# Fitting an antibody to the strands and loops of a VOC family protein

The surface this binder covers is a patch of beta strands, where methionines, a phenylalanine and a leucine lie beside charged residues, bordered by loops rich in glycine and proline. It belongs to a VOC family protein from an unclassified Salinibacterium. The binder is an antibody Fv.

Target sequence: MKTNPYLSFRDNAREALTYYQSVFGGTTEIHTFADFNASEDPDEQEWVMHGQLESPAGITLMMADTPKTQEYAPGGPMSISIAGFLSEKAAIENYWDKLCDGGRIDMPLERAEWGGIFGMVLDRYSVNWIVSISDDNETR

Starting design: VH: QVQLVQSGAEVKKPGSSVKVSCKASGYTFTSSIISWVRQAPGQGLEWIGGIFPQYNYANYNAKFQGRVTITVDKSTTTAYMELSSLRSEDTAVYFCARDPWFSAPDNTGVWGQGTTVTVSS VL: DIQMTQSPSSLSASVGDRVTITCKASQSVSILLAWYQQKPGKAPKFLIYAADPLQSGVPDRFSGSGSGTDFTLTISSLQPEDFATYFCQQDLYYPFTFGQGTKLEIK

Predicted structure:
Amino acid sequence: MKTNPYLSFRDNAREALTYYQSVFGGTTEIHTFADFNASEDPDEQEWVMHGQLESPAGITLMMADTPKTQEYAPGGPMSISIAGFLSEKAAIENYWDKLCDGGRIDMPLERAEWGGIFGMVLDRYSVNWIVSISDDNETR
Amino acid sequence: QVQLVQSGAEVKKPGSSVKVSCKASGYTFTSSIISWVRQAPGQGLEWIGGIFPQYNYANYNAKFQGRVTITVDKSTTTAYMELSSLRSEDTAVYFCARDPWFSAPDNTGVWGQGTTVTVSS
Amino acid sequence: DIQMTQSPSSLSASVGDRVTITCKASQSVSILLAWYQQKPGKAPKFLIYAADPLQSGVPDRFSGSGSGTDFTLTISSLQPEDFATYFCQQDLYYPFTFGQGTKLEIK
């Protein structure tokens, strides 16, 4: 049993999925509304009904475009957390740099007063990320 | 009902400071950014800064950095903006506003009623 | 800073007209663009966030579109209460800059 982020987009989930593959690596899978005969709207035929990324680091992202018959309301309280240890610092900083490209850095990835390294970014596809790097084995 | 209520008008001399309050109600205070925006007489809108109340972390327009401090009091759900070293060109209406981006599902943006600050000798 | 340029700076239109106001960013702001309505002596009012979605209580004659650098606000059938100044604002890059405003006058 797993839980995975499922991201909703107006009509650009394909571009978003390609972008996240460039950030995290791995393989993608796309199924369109046409593939499933899931829409009669000619504008929606190539829209993503289900897209999925599986990264080498074990990150799974799922996403879809929103049919015109449904409301699309971006934003909200949710963030995706990437959390790791100092041993993973270089990899996480690489993800961070790519997520920040074209994004809004709300808190820079820096040492926090409570310890550890913490940052927040809204990426170019309007997805909120929280990134943290804790000291390996400091909790004892 | 989401509401932002600001403190009353102020008349200040050049070189002094002003602290404007913004009392929030009707939503989870820590779930939204509070922004401060000003409008000089007959002019457009100018973003001063904003704060994440959950993290007590503020971002500022560099134009005001060094003169402005934005803070929150979580216990009273009140945001504050203090502007120091006042000049006559700081005469404006100062607004607080709730950012709809982090406010699901209603995504309601709200502005305070404004606080007139007059800087005159 | 991202410069936001609105066009036109002012316009006059009749009740029932279709009105289009544009907002151009000096670099891409993705979909992070809001539209505001301000009547004289009042605080601004949110109309649209994220380029497209309407705020609660905003009539459906208002619509927004665009992404990247070019955005539009459209009023499909102008009403007398739509007399106001309209502002766009980008909120992707700090500081969150506004357009200079568009004053809409009803003939």

Every structure and binding outcome here is computed rather than measured. Binder residues carry H: for the heavy chain or L: for the light chain, target residues have no prefix, and numbering is sequential along each chain. Each candidate is built on the running best and compared with it.

## H:W101D

In CDR-H3, H:W101 rests against P74, G75, L122 and S126, and forms a backbone hydrogen bond with G76. Is aspartate likely to reinforce the interaction?

No, it is predicted to undermine it, and the binder has no reliable placement. A small, charged side chain probably cannot replace a broad ring on this largely nonpolar surface.

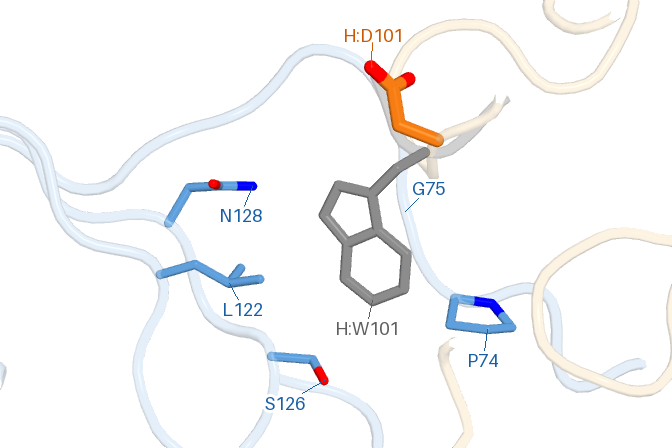
H:W101D near P74, G75, L122 and S126, with the old side chain gray, the new one orange and target residues blue. The close-ups each come from a single predicted structure, whose polar contacts are dashed; only those that persist from model to model count as bonds in the text.

## H:W101N

The same tryptophan, between P74 and L122, now becomes asparagine. Is this a stronger binder, a weaker one, or no different?

A weaker one, by prediction, again with an uncertain pose. Asparagine is neutral, so losing the ring seems to matter even without an added charge.

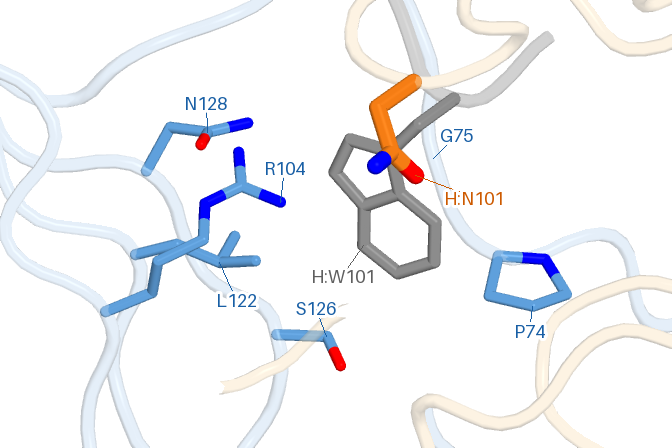
H:W101N with P74, G75, R104, L122 and S126.

## L:Y49K

The framework residue L:Y49 hydrogen-bonds to the backbone of P74. Does the binder attach better with lysine here?

No, it is expected to attach less well. No dependable pose emerges, but a flexible lysine may hold that backbone less readily than a hydroxyl on a rigid ring.

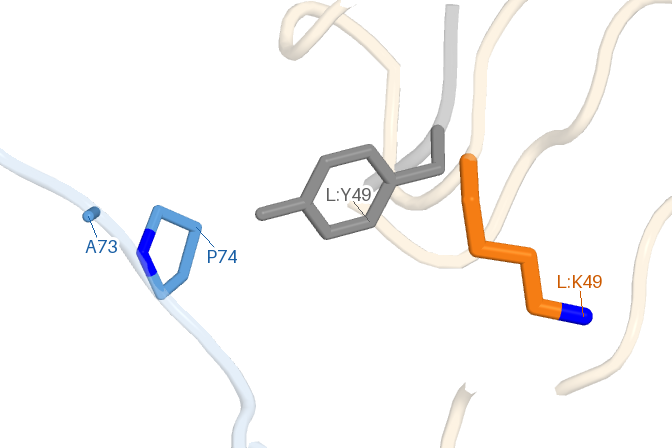
L:Y49K beside A73 and P74.

## H:Y57A

H:Y57, in CDR-H2, lies against M107 and P108. Would trimming it to alanine hurt the binder's grip?

Yes, predicted binding weakens, and the new contacts cannot be read with confidence. A methyl group is probably too short to cover these nonpolar neighbours.

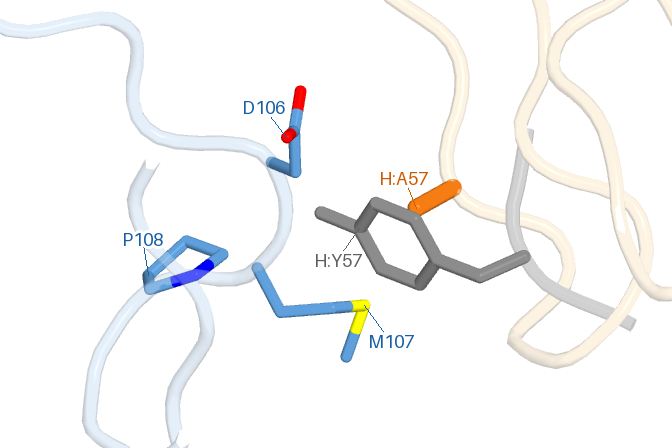
H:Y57A beside D106, M107 and P108.

## L:Y49L

Leucine now replaces L:Y49, the hydrogen-bond partner of P74. Is the interaction likely to be reinforced?

No, the prediction is a weaker interaction with no settled pose. Leucine's side chain cannot hydrogen-bond, and together with lysine it suggests that the site prefers ring and hydroxyl combined.

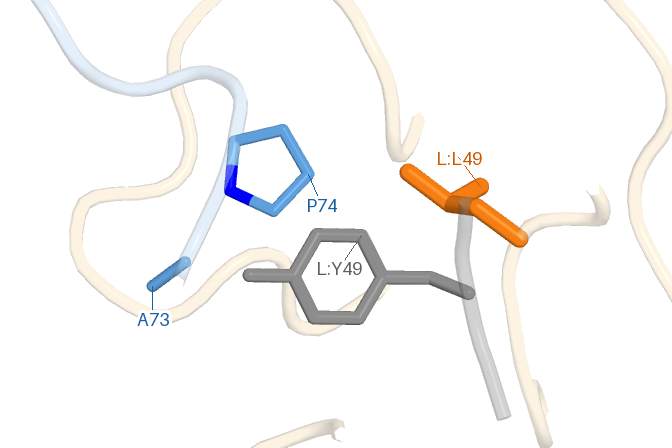
L:Y49L with A73 and P74.

## H:Y57N

This candidate puts asparagine where H:Y57 meets M107 and P108. Which bin does it belong in: stronger, weaker or unchanged?

Weaker, as modelled, with the binder's position in doubt. A short polar amide is plausibly a poor match for methionine and proline.

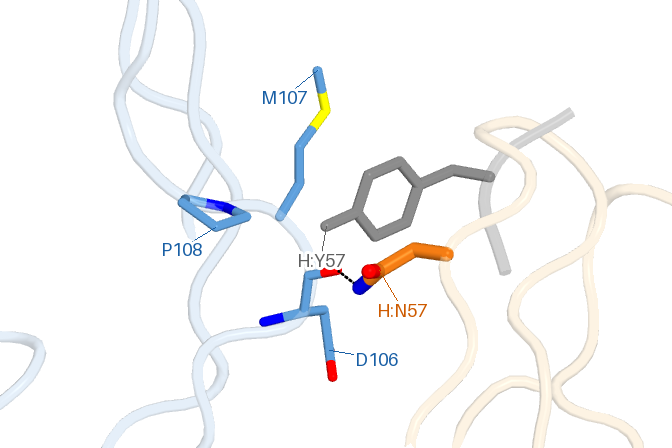
H:Y57N near D106, M107 and P108.

## H:Y57T

Threonine brings a hydroxyl and a methyl to the same spot against M107 and P108. Does the binder attach better than before?

No, computed attachment is poorer, and no trustworthy pose appears. Alanine, asparagine and threonine all lack the ring's reach, the likeliest common cause. The starting design remains the running best.

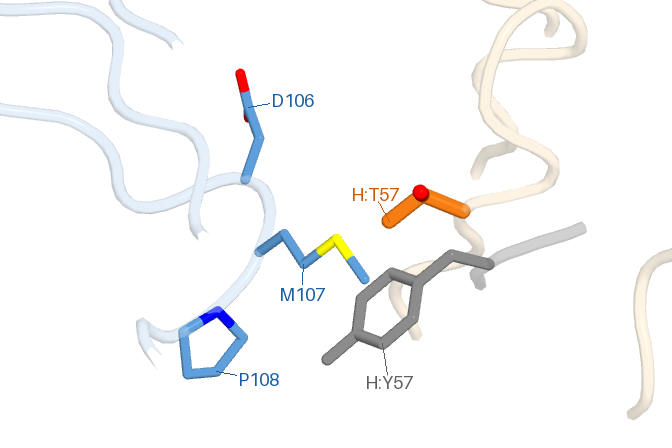
H:Y57T with D106, M107 and P108.

## L:L92R

In CDR-L3, L:L92 sits against G103 and R104. Would arginine hurt the grip?

No, it greatly improves predicted binding, and this candidate becomes the running best. L:R92 hydrogen-bonds to the backbone of G102. Glycine leaves its backbone accessible, which probably suits a long hydrogen-bond donor, even with the positive R104 nearby.

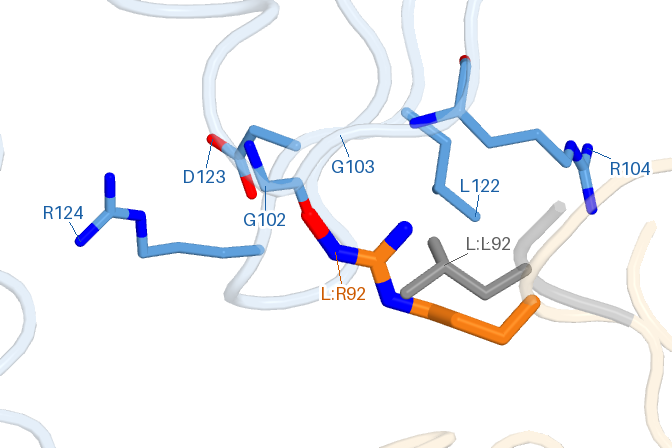
L:L92R among G102, G103, R104, D123 and R124.

## L:L32F and L:P53Y

In the running best, L:L32 in CDR-L1 only grazes L122 and S126, while L:P53 in CDR-L2 brushes P74. Are phenylalanine and tyrosine, respectively, likely to reinforce the interaction?

Yes, it is predicted to strengthen, and both mutations carry forward. L:F32 nestles against G103, R104 and L122, and L:Y53 covers Y72, A73 and P74. Elsewhere, H:D99 gains a salt bridge with R104, and L:S30 contacts G102 and hydrogen-bonds to its backbone. Packing is lost between H:F52 and D106, H:W101 and G75, and L:I31 and P74.

The larger rings probably fill loosely occupied space, though neither mutation can be credited alone.

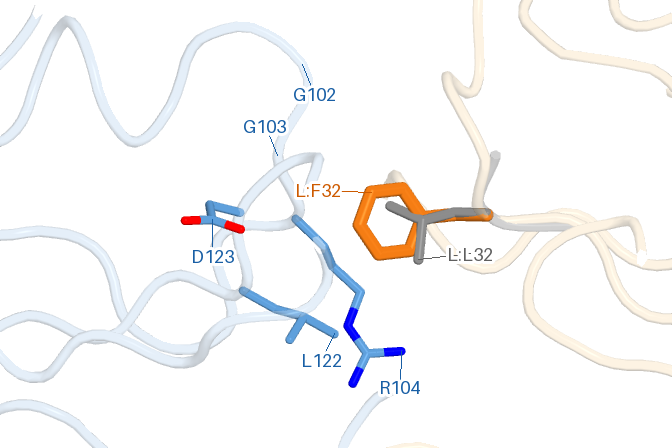
L:L32F near G103, R104 and L122, with the old binder laid onto the new pose.

## H:Y55R

H:Y55, in CDR-H2, covers M107, F118 and M120. Does arginine sort as stronger, weaker or no change?

Weaker, in the prediction. H:R55 still reaches M107 and F118 but loses M120. This hydrophobic cluster seems to prefer an aromatic face to a chain with a charged tip.

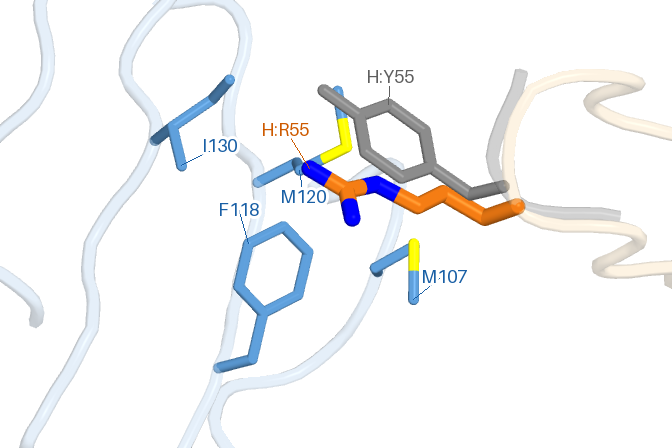
H:Y55R beside M107, F118, M120 and I130.

## L:Y49M and L:Y53I

L:Y49 leans on P74 and hydrogen-bonds to its backbone, while L:Y53 spans Y72, A73 and P74. With methionine and isoleucine in their places, does the binder attach better?

No, it is predicted to attach far less well. L:M49 makes no consistent contact, L:I53 keeps only P74, and H:W101 loses its backbone bond to G76. The tyrosines may jointly keep this target loop seated against the antibody, but their shares of the loss cannot be separated.

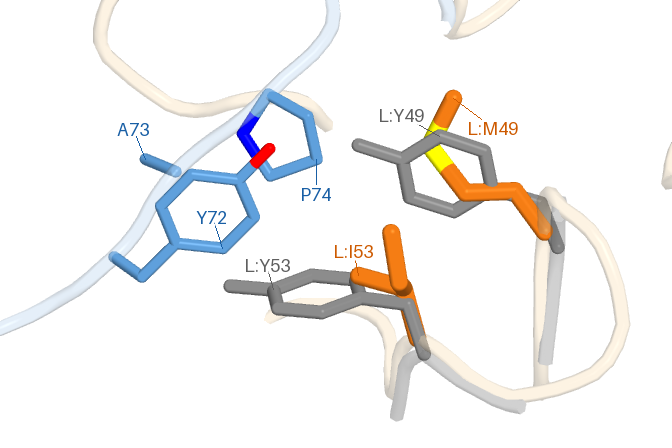
L:Y49M and L:Y53I with Y72, A73 and P74.

## H:W101Q

H:W101 now contacts L122 and S126 and retains its backbone bond with G76. Would glutamine hurt the grip?

Yes, binding is expected to weaken. H:Q101 touches L122 and hydrogen-bonds to S126, but the G76 bond is gone. As with aspartate and asparagine, the missing bulk is a likely cause, since the ring may help position the CDR-H3 backbone.

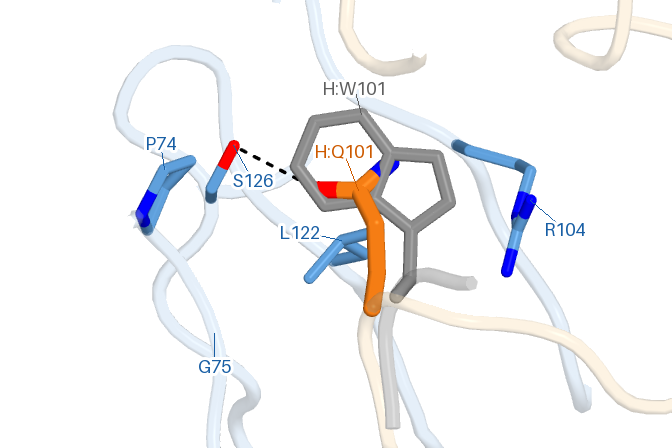
H:W101Q among P74, G75, R104, L122 and S126.

## H:F52Y and H:Y55A

H:F52 touches M120, and H:Y55 lies across M107, F118 and M120. Is the interaction likely to be reinforced by tyrosine at the first position and alanine at the second?

No, the modelled interaction is undermined. H:Y52 keeps M120, while H:A55 contacts M107 and W114 but neither F118 nor M120. H:I33 also gains contact with D106. Uncovering the hydrophobic cluster could explain the decline, although the added hydroxyl may contribute.

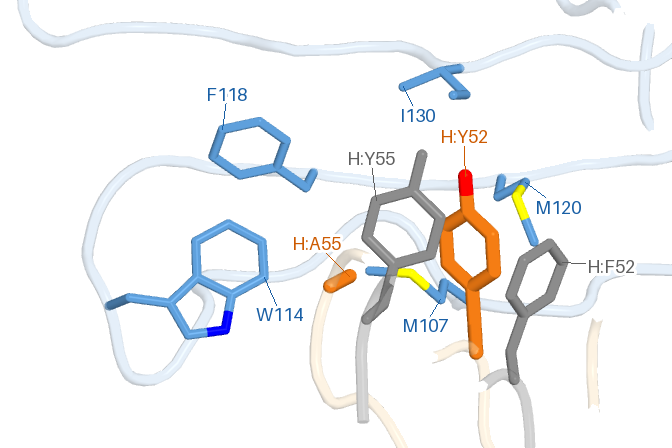
H:F52Y and H:Y55A near M107, W114, F118 and M120.

## H:I33Q

H:I33, in CDR-H1, makes only glancing contact with R104 and D106. Does glutamine give a stronger binder, a weaker one, or no change?

A stronger one, by prediction, and it becomes the running best. H:Q33 merely skims R104, while H:F52 regains its contact with D106. A polar amide may suit these charged surroundings, but the contacts do not clearly explain the gain.

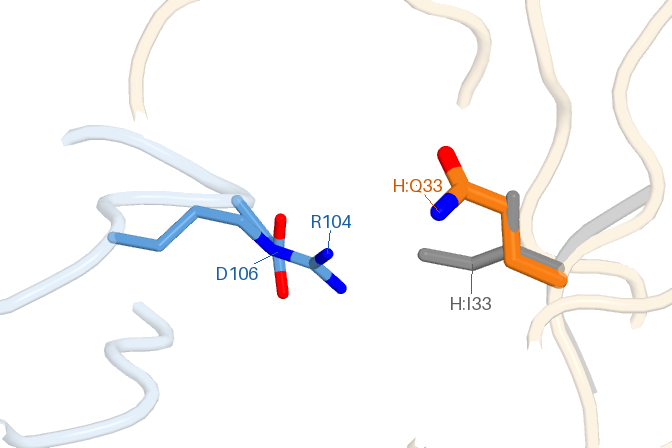
H:I33Q beside R104 and D106.

## L:A50R

L:A50, in CDR-L2, just reaches P74. Does the binder attach better with arginine there?

No, computed binding is much weaker, so the mutation is dropped. L:R50 presses against S126 and hydrogen-bonds to it. However, the bond between H:W101 and G76 disappears, as does the packing of H:N107 on A73 and L:Y94 on D106. The long side chain probably crowds the interface and displaces its neighbours.

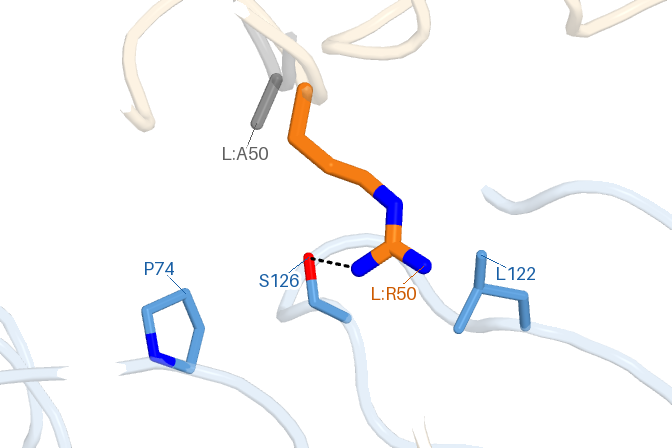
L:A50R with P74, L122 and S126.

## The best design: L:L92R, L:L32F, L:P53Y and H:I33Q

With these four mutations, the design is predicted to bind far better than the start, and its interface is modelled with confidence.

Final design: VH: QVQLVQSGAEVKKPGSSVKVSCKASGYTFTSSQISWVRQAPGQGLEWIGGIFPQYNYANYNAKFQGRVTITVDKSTTTAYMELSSLRSEDTAVYFCARDPWFSAPDNTGVWGQGTTVTVSS VL: DIQMTQSPSSLSASVGDRVTITCKASQSVSIFLAWYQQKPGKAPKFLIYAADYLQSGVPDRFSGSGSGTDFTLTISSLQPEDFATYFCQQDRYYPFTFGQGTKLEIK

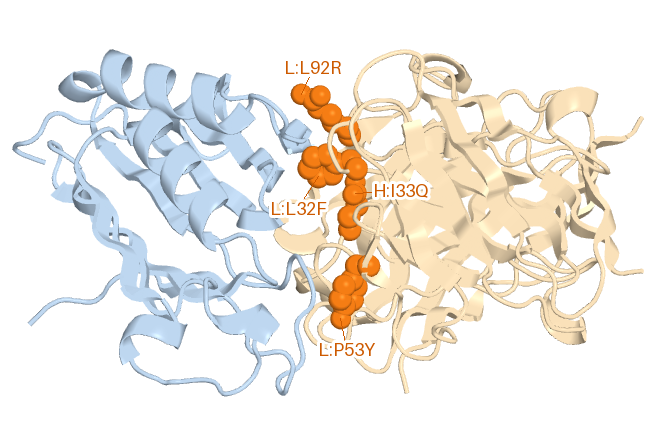
The whole final complex, with the target pale blue, the binder pale orange and side chains that differ from the start as orange spheres.

## What this target wants from a binder

The predictions favor aromatic rings over the nonpolar strand surface: H:W101 on L122, H:Y55 on M107, F118 and M120, and H:Y57 on M107. They also favor tyrosine at L:Y49 to hold the backbone of P74, and, as a pair, L:Y53 on that loop and L:F32 against G103, R104 and L122.

Around G102 to D106, polar side chains fare well. Arginine is preferred to leucine at L:R92, which in the final model rests on G102 and hydrogen-bonds to the backbone of G103. Glutamine is preferred to isoleucine at H:Q33. H:D99 and L:D91 form salt bridges with R104, and L:Y94 hydrogen-bonds to D106, though no candidate tests those positions.

The predictions argue against trading the interface tryptophan and the tested tyrosines for smaller or charged residues, and against a bulky arginine at L:A50. They favor keeping the backbone bond between H:W101 and G76: both candidates that gain a hydrogen bond to S126 while losing that one fare worse.